The target was a zinc ribbon domain-containing protein from Chloroflexota.

Target sequence: MMHIRCQRCGWSFTLSQEAVAAALEEVEAQKARHYSLECPHCRKVIKVPVQELRRHRPLSPQPESPPETQDSQE

Starting antibody Fv, numbered sequentially along each chain: VH: QVQLPESGPRLVKPSETLSLTCSVSGETDPNEPRSWTWIRQHPGKGLEWIGNIYRTGVTDYSPSLKTRLTISIDTSKNQFYLRLNSATAADTAVYYCARRTPVKNPRVDNFAGFDVWGQGTTVTVSS VL: DIVMTQSPLSLPVTPGEPASISCRSSQSLRASLGFIELDWYLQKPGQSPQLLIYLASNRFSGVPDRFSGSGSGTYFTLKISRVEAEDVGVYYCMQSRQSTFTFGQGTKVEIK

All structures and outcomes here were predicted by computer, and none was tested in the lab.

The first trial was VH R55Q+V108I. VH R55 sat near another positive charge, the target's R5, and VH V108 rested against target F13 and L15. The pair came out ahead in the prediction and was kept. Q55 hydrogen-bonded to the backbone of target G10, while I108 held the same hydrophobic partners. Relief of charge repulsion, a fuller hydrophobic fit, or both may have helped.

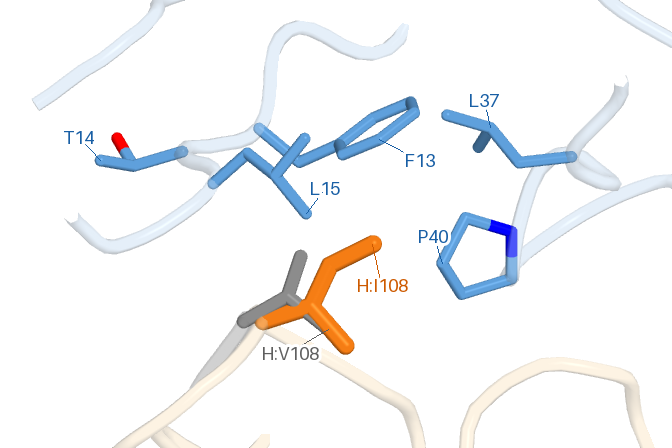
VH V108I near target F13 and L15, with the old side chain gray, the new one orange and target residues blue. Each close-up shows one of several predicted models, with close polar atoms joined by dashes; the text counts only contacts that most of the models share.

Next came VH P33T+S35V in CDR-H1, where the proline touched target W11 and the serine hydrogen-bonded to target H41. Predicted binding was reduced. T33 reached both residues and V35 still touched H41, but the serine's hydrogen bond vanished, as did those from VH Q55 and R100. Nonpolar contact was probably a poor substitute for these bonds.

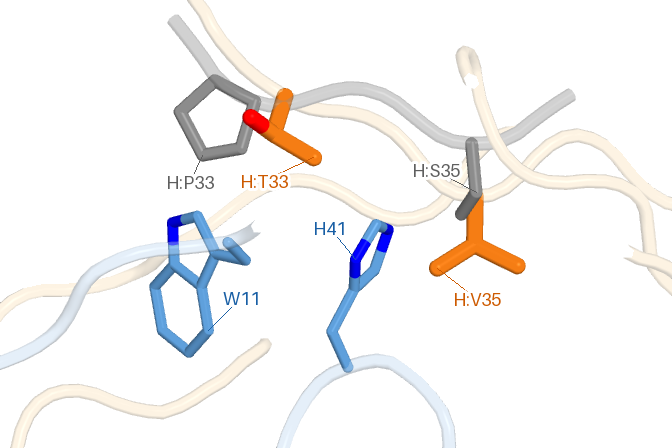
VH P33T+S35V beside target W11 and H41.

VH A112F+VL E37Y changed an alanine with no stable target contact and a glutamate that formed a salt bridge with target R43. Predicted affinity increased, and both mutations were carried forward. F112 settled against target W11, P40 and H41, Y37 lay against R43, and VH Y54 gained a hydrogen bond to the H41 backbone. The added contacts plausibly outweighed losing the salt bridge and the VH Q55 hydrogen bond.

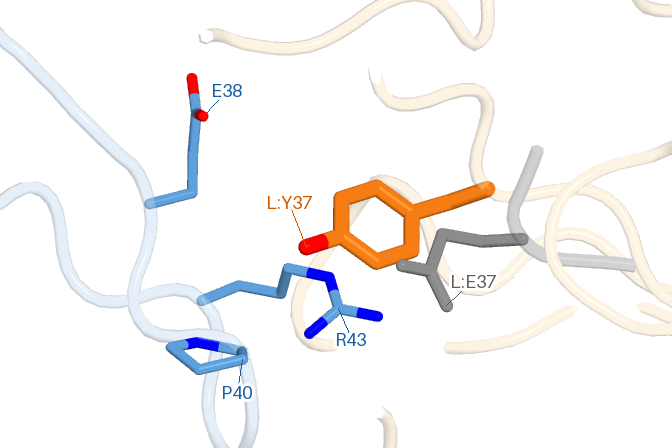
VL E37Y with target E38, P40 and R43.

VH R100Q+F112W replaced that new phenylalanine, along with an arginine that bonded to the backbone of target H41 but sat near the like-charged R43. Predicted binding was unchanged, so neither was adopted. Q100 only grazed H41, and W112 found no lasting contact. VH F111 regained an earlier contact with target W11, which may have compensated.

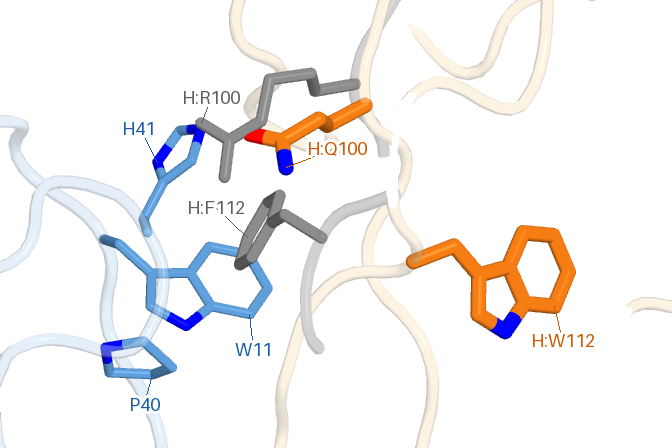
VH R100Q+F112W near target W11, P40 and H41.

In VH I108L+N110S, the isoleucine had lain against target F13 and L15, while the asparagine had brushed W11, F13 and P40. The variant ranked about level with the best design so far and was set aside. L108 had no steady partner, but S110 packed against P40, so one contact perhaps made up for another.

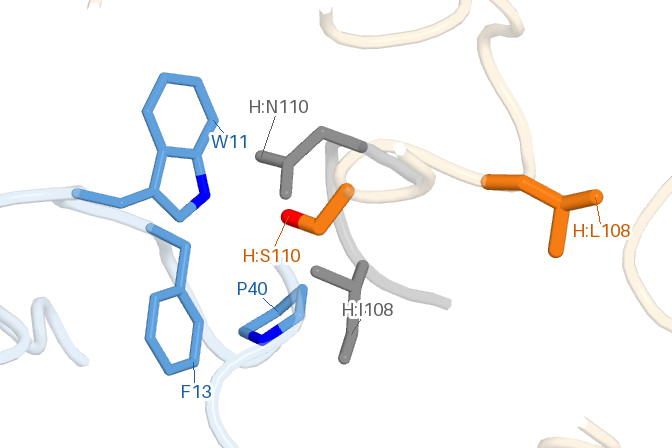
VH I108L+N110S near target W11, F13 and P40, with the old binder overlaid on the new pose.

VH S35L+Y54P altered two residues that hydrogen-bonded to target H41, with the tyrosine also covering target C9 and C42. This design ranked worse. Both replacements touched H41 without bonding to it, and the tyrosine's cysteine contacts disappeared, along with that between VH T56 and C9. This patch seemed to need polar partners as well as broad coverage.

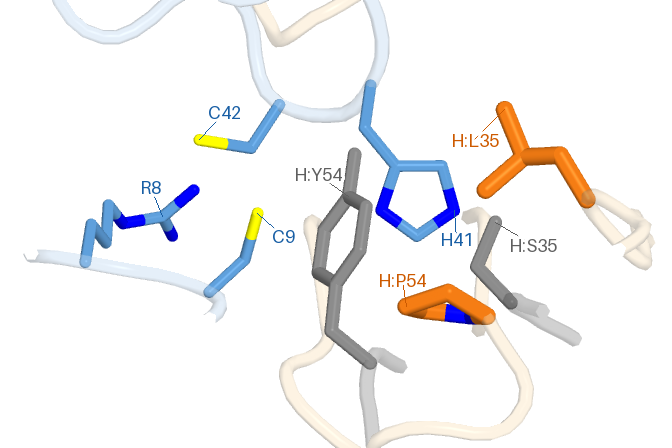
VH S35L+Y54P with target R8, C9, H41 and C42.

VH P102V+R107Q took on a CDR-H3 proline that touched target W11 and an arginine whose backbone bonded to that of target S16. Predicted affinity stayed about the same, and the pair was not kept. V102 preserved the W11 contact, suggesting that another small hydrophobic residue could serve. Q107 lost the S16 bond, possibly offset by a new one from VL S32 to the backbone of target E38.

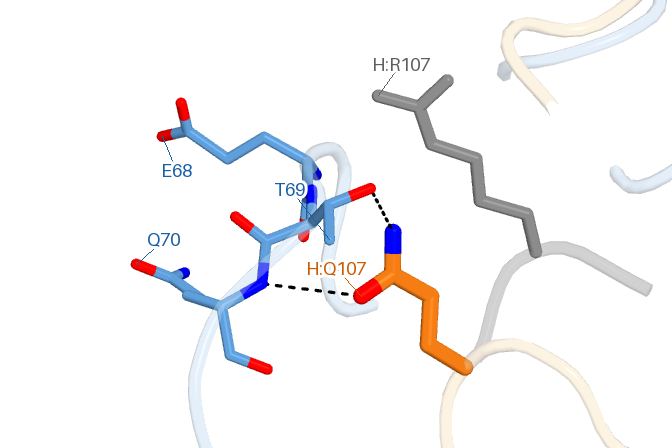
VH R107Q near target E68, T69 and Q70, with the old binder superimposed on the new pose.

On the light chain, VL S32N+S99A changed two serines. The first packed against target Y35 and L37 and hydrogen-bonded to E38, while the second skimmed target C42 and R43. The mutations were predicted to impair binding. N32 bonded to the target backbone at S36 and E38, and A99 made no stable contact. Both VL position 32 and its neighbor L33 lost Y35, so the larger asparagine may have unsettled a close-fitting loop.

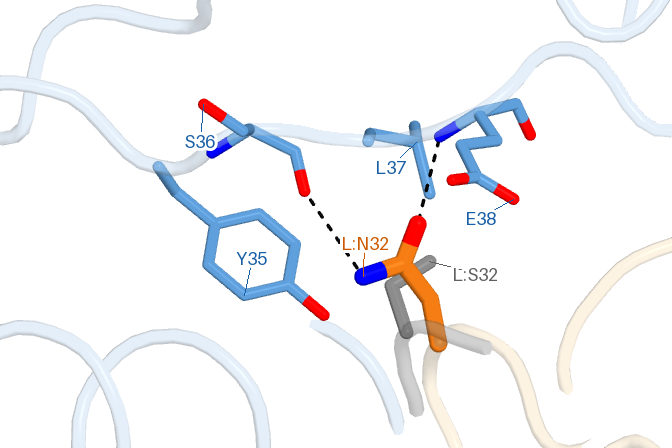
VL S32N alongside target Y35, S36, L37 and E38.

VH Y54K+VL Y37F replaced two tyrosines, the first against target C9, H41 and C42 and the second against target R43. The result came out far behind in the prediction. F37 still touched R43, but K54 lost C9 and the bond to the H41 backbone. VH S35 and T56 lost hydrogen bonds too. Disruption around VH position 54 was a likely cause, though the missing VL hydroxyl could have contributed.

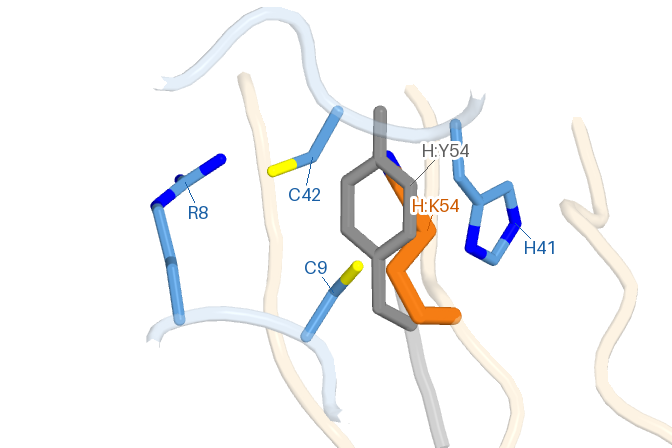
VH Y54K among target R8, C9, H41 and C42.

VH E32R+R107Y paired a change at a glutamate lacking steady target contact with one at the arginine whose backbone bonded to target S16. It ranked better and became the best design so far. Y107 kept that bond, added another to S16 through its backbone, and lay against E18 and A19 in a target helix. VH F111 also regained target W11. The extra packing offered a plausible explanation, although R32, which had no stable contact either, could have acted indirectly.

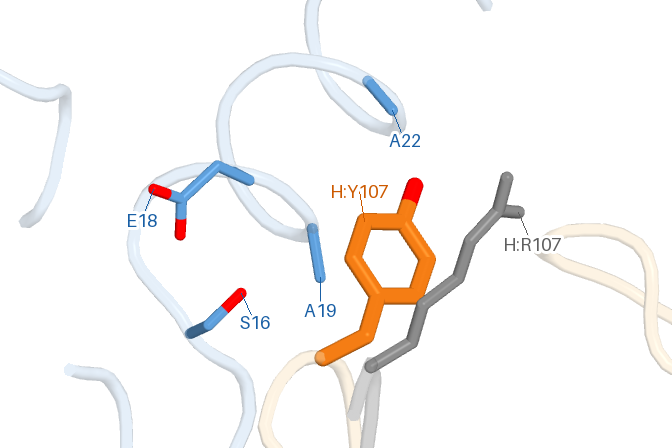
VH R107Y beside target S16, E18, A19 and A22.

VH R100T+F111G removed the arginine bonded to the backbone of target H41 and a ring nestled against target W11, P40 and H41. Predicted affinity decreased. T100 made its own hydrogen bond to H41, but G111 hardly reached P40. Glycine has no side chain, so it probably left that hydrophobic surface poorly covered.

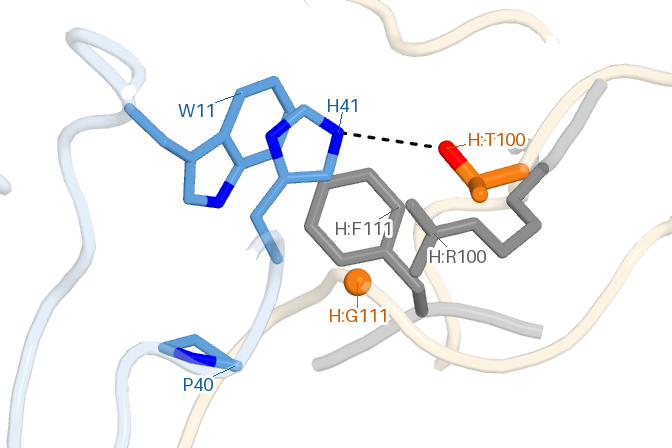
VH R100T+F111G with target W11, P40 and H41.

In VH Y107S+VL R97Y, the tyrosine had engaged target S16, E18 and A19, and the arginine had formed a salt bridge with target E38. The pair fell behind in the prediction. The binder shifted: S107 had no lasting contact, Y97 bonded through its backbone to target R43, and VH I108 left target F13 and L15. VH F112, whose contacts had lapsed in the best design so far, returned to target W11, P40 and H41, apparently without making up the losses.

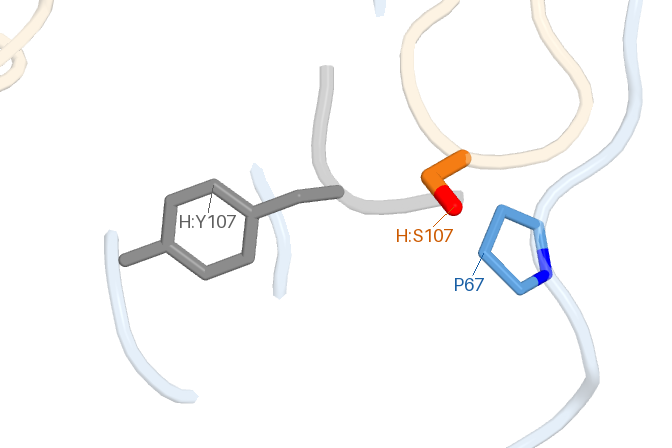
VH Y107S and target P67, with the old binder overlaid on the new pose.

VL S96R+R97K changed a serine with two hydrogen bonds to target R43 and, again, the arginine paired with target E38. Predicted binding was essentially unchanged, and neither mutation was retained. R96 only brushed R43 and the salt bridge went, but the K97 backbone and VL Y37 both bonded to R43. The light chain seemed able to trade polar contacts here.

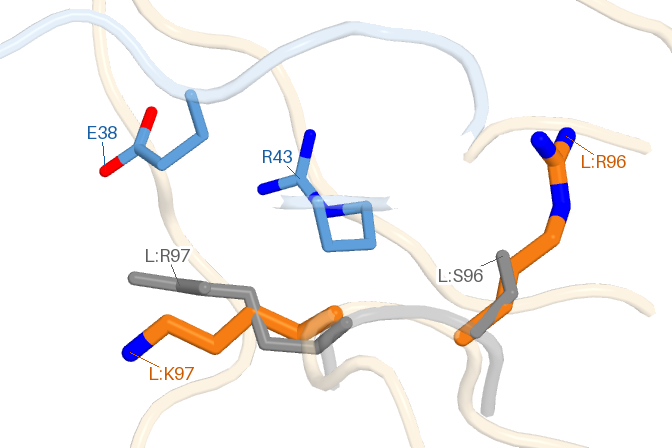
VL S96R+R97K next to target E38 and R43.

VH R100S+I108Q revisited the arginine at the backbone of target H41 and the isoleucine on target F13 and L15. It ranked worse. Neither new residue held a steady contact, the pose moved, and VH Y107 lost target S16 and E18. Leucine had given up the same hydrophobic contacts without evident cost, so the wider displacement of the loop may have mattered more.

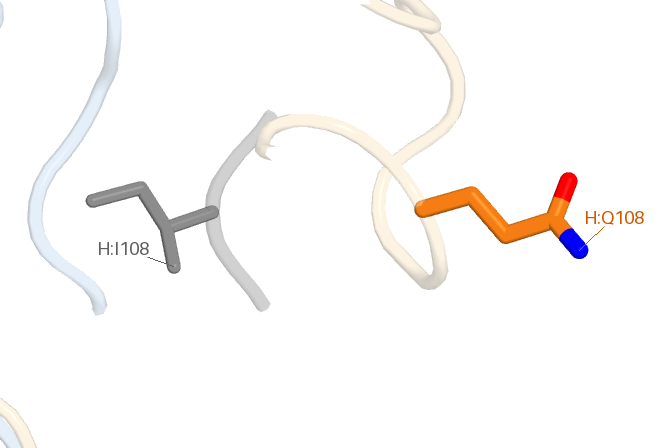
VH I108Q with the old binder overlaid on the new pose and no target residue near enough to draw.

VH D60Q+R100I replaced an aspartate salt-bridged to target R8, together with the arginine bonded to target H41. Predicted affinity decreased sharply. In a shifted pose, Q60 bonded to the backbone of target C42, I100 scarcely met H41, and VH F111 lost target W11 and H41. The salt bridge may have been an anchor, though its loss was not tested alone.

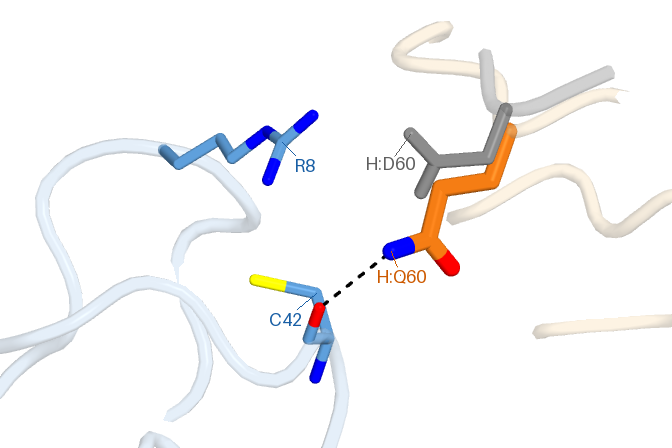
VH D60Q with target R8 and C42.

VH R100N+Y107M changed the same arginine at target H41 and the tyrosine on target S16, E18 and A19. The prediction was roughly a tie, leaving the best design so far in place. M107 reproduced the tyrosine's contacts, suggesting that a ring was unnecessary. N100 made no stable contact, while VH I108 gained target P40. As with glutamine earlier, the arginine appeared replaceable.

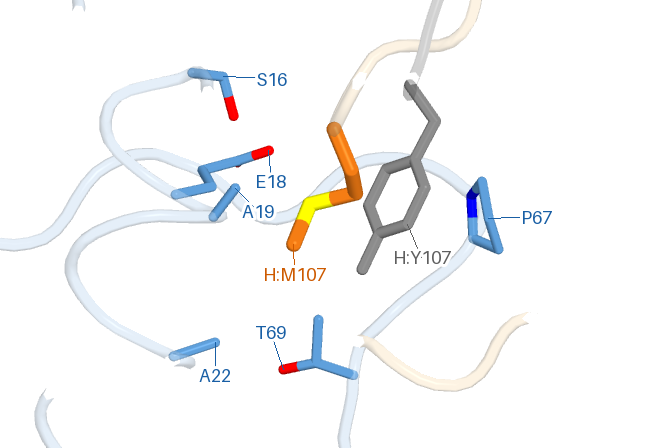
VH Y107M near target S16, E18, A19 and A22.

VH S35W+P102G swapped the serine bonded to target H41 and the proline resting on target W11. Predicted binding was greatly reduced. W35 touched H41 without a hydrogen bond, G102 lost W11, and VH T56 lost its bond to target R8. A bulky ring in a small polar site and a more flexible CDR-H3 could both have hurt.

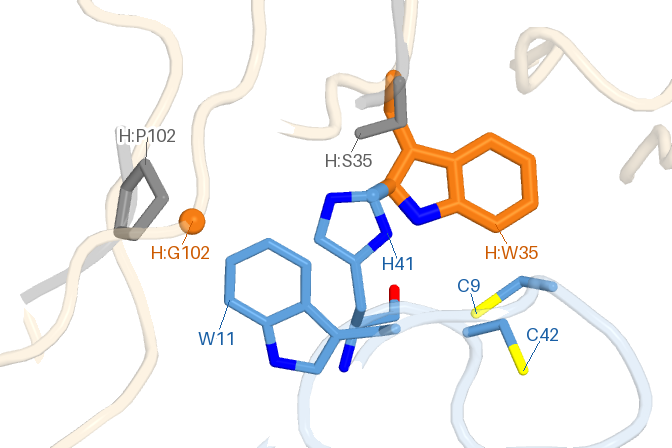
VH S35W+P102G with target C9, W11, H41 and C42.

VH F111S+VL Y37F changed the phenylalanine against target W11, P40 and H41 and the tyrosine against target R43. The combination was predicted to impair binding. F37 stayed on R43, while S111 offered only a hydrogen bond to the P40 backbone. As with glycine at VH 111, lost aromatic packing was a likely reason, but the VL mutation could not be cleared.

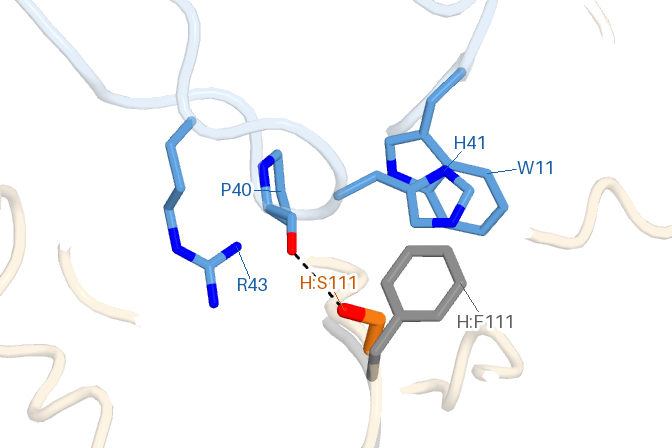
VH F111S beside target W11, P40, H41 and R43.

The best design overall carried VH E32R+R55Q+R107Y+V108I+A112F and VL E37Y. It ranked far better than the starting antibody, and its interface was predicted with confidence.

Final sequence: VH: QVQLPESGPRLVKPSETLSLTCSVSGETDPNRPRSWTWIRQHPGKGLEWIGNIYQTGVTDYSPSLKTRLTISIDTSKNQFYLRLNSATAADTAVYYCARRTPVKNPYIDNFFGFDVWGQGTTVTVSS VL: DIVMTQSPLSLPVTPGEPASISCRSSQSLRASLGFIYLDWYLQKPGQSPQLLIYLASNRFSGVPDRFSGSGSGTYFTLKISRVEAEDVGVYYCMQSRQSTFTFGQGTKVEIK

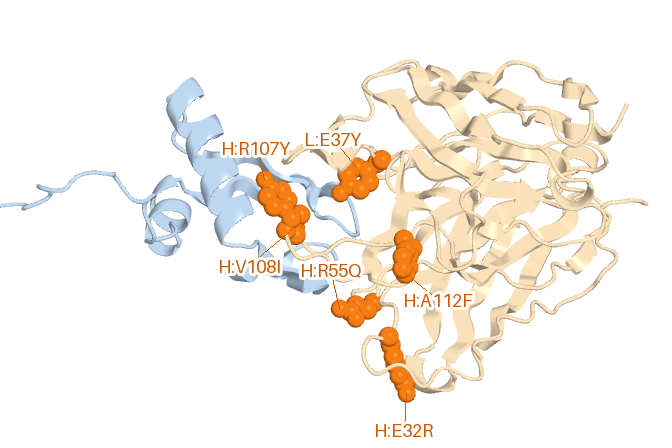
The whole final complex, with the target pale blue, the binder pale orange and side chains that differ from the start as orange spheres.

Because mutations always came in pairs, what this target wanted at any one position remained an inference. Around target C9, W11, P40, H41 and C42, the predictions favored aromatic packing combined with well-placed hydrogen bonds. That meant a small polar serine at VH 35, tyrosine at VH 54, phenylalanine at VH 111 and a compact hydrophobic residue, proline or valine, at VH 102. Beside this core, they favored an acidic residue at VH 60 facing target R8.

Further out, the predictions preferred a large, mostly nonpolar side chain at VH 107, tyrosine or methionine, against target E18 and A19, and an aliphatic one at VH 108 near target F13 and L15. On the light chain they favored serine at VL 32 along the target's Y35 to E38 strand and tyrosine at VL 37 against target R43. A neutral residue at VH 55, which removed a like charge near target R5, and phenylalanine at VH 112 both belonged to winning pairs, though neither kept a steady contact in the end. VH 100, VL 96 and VL 97 tolerated some polar replacements.

The changes to avoid, as far as the predictions went, were larger hydrophobic residues at VH 35, removing the rings at VH 54 or 111, neutralizing VH 60, and combinations that pulled VH 107 and 108 off the target together.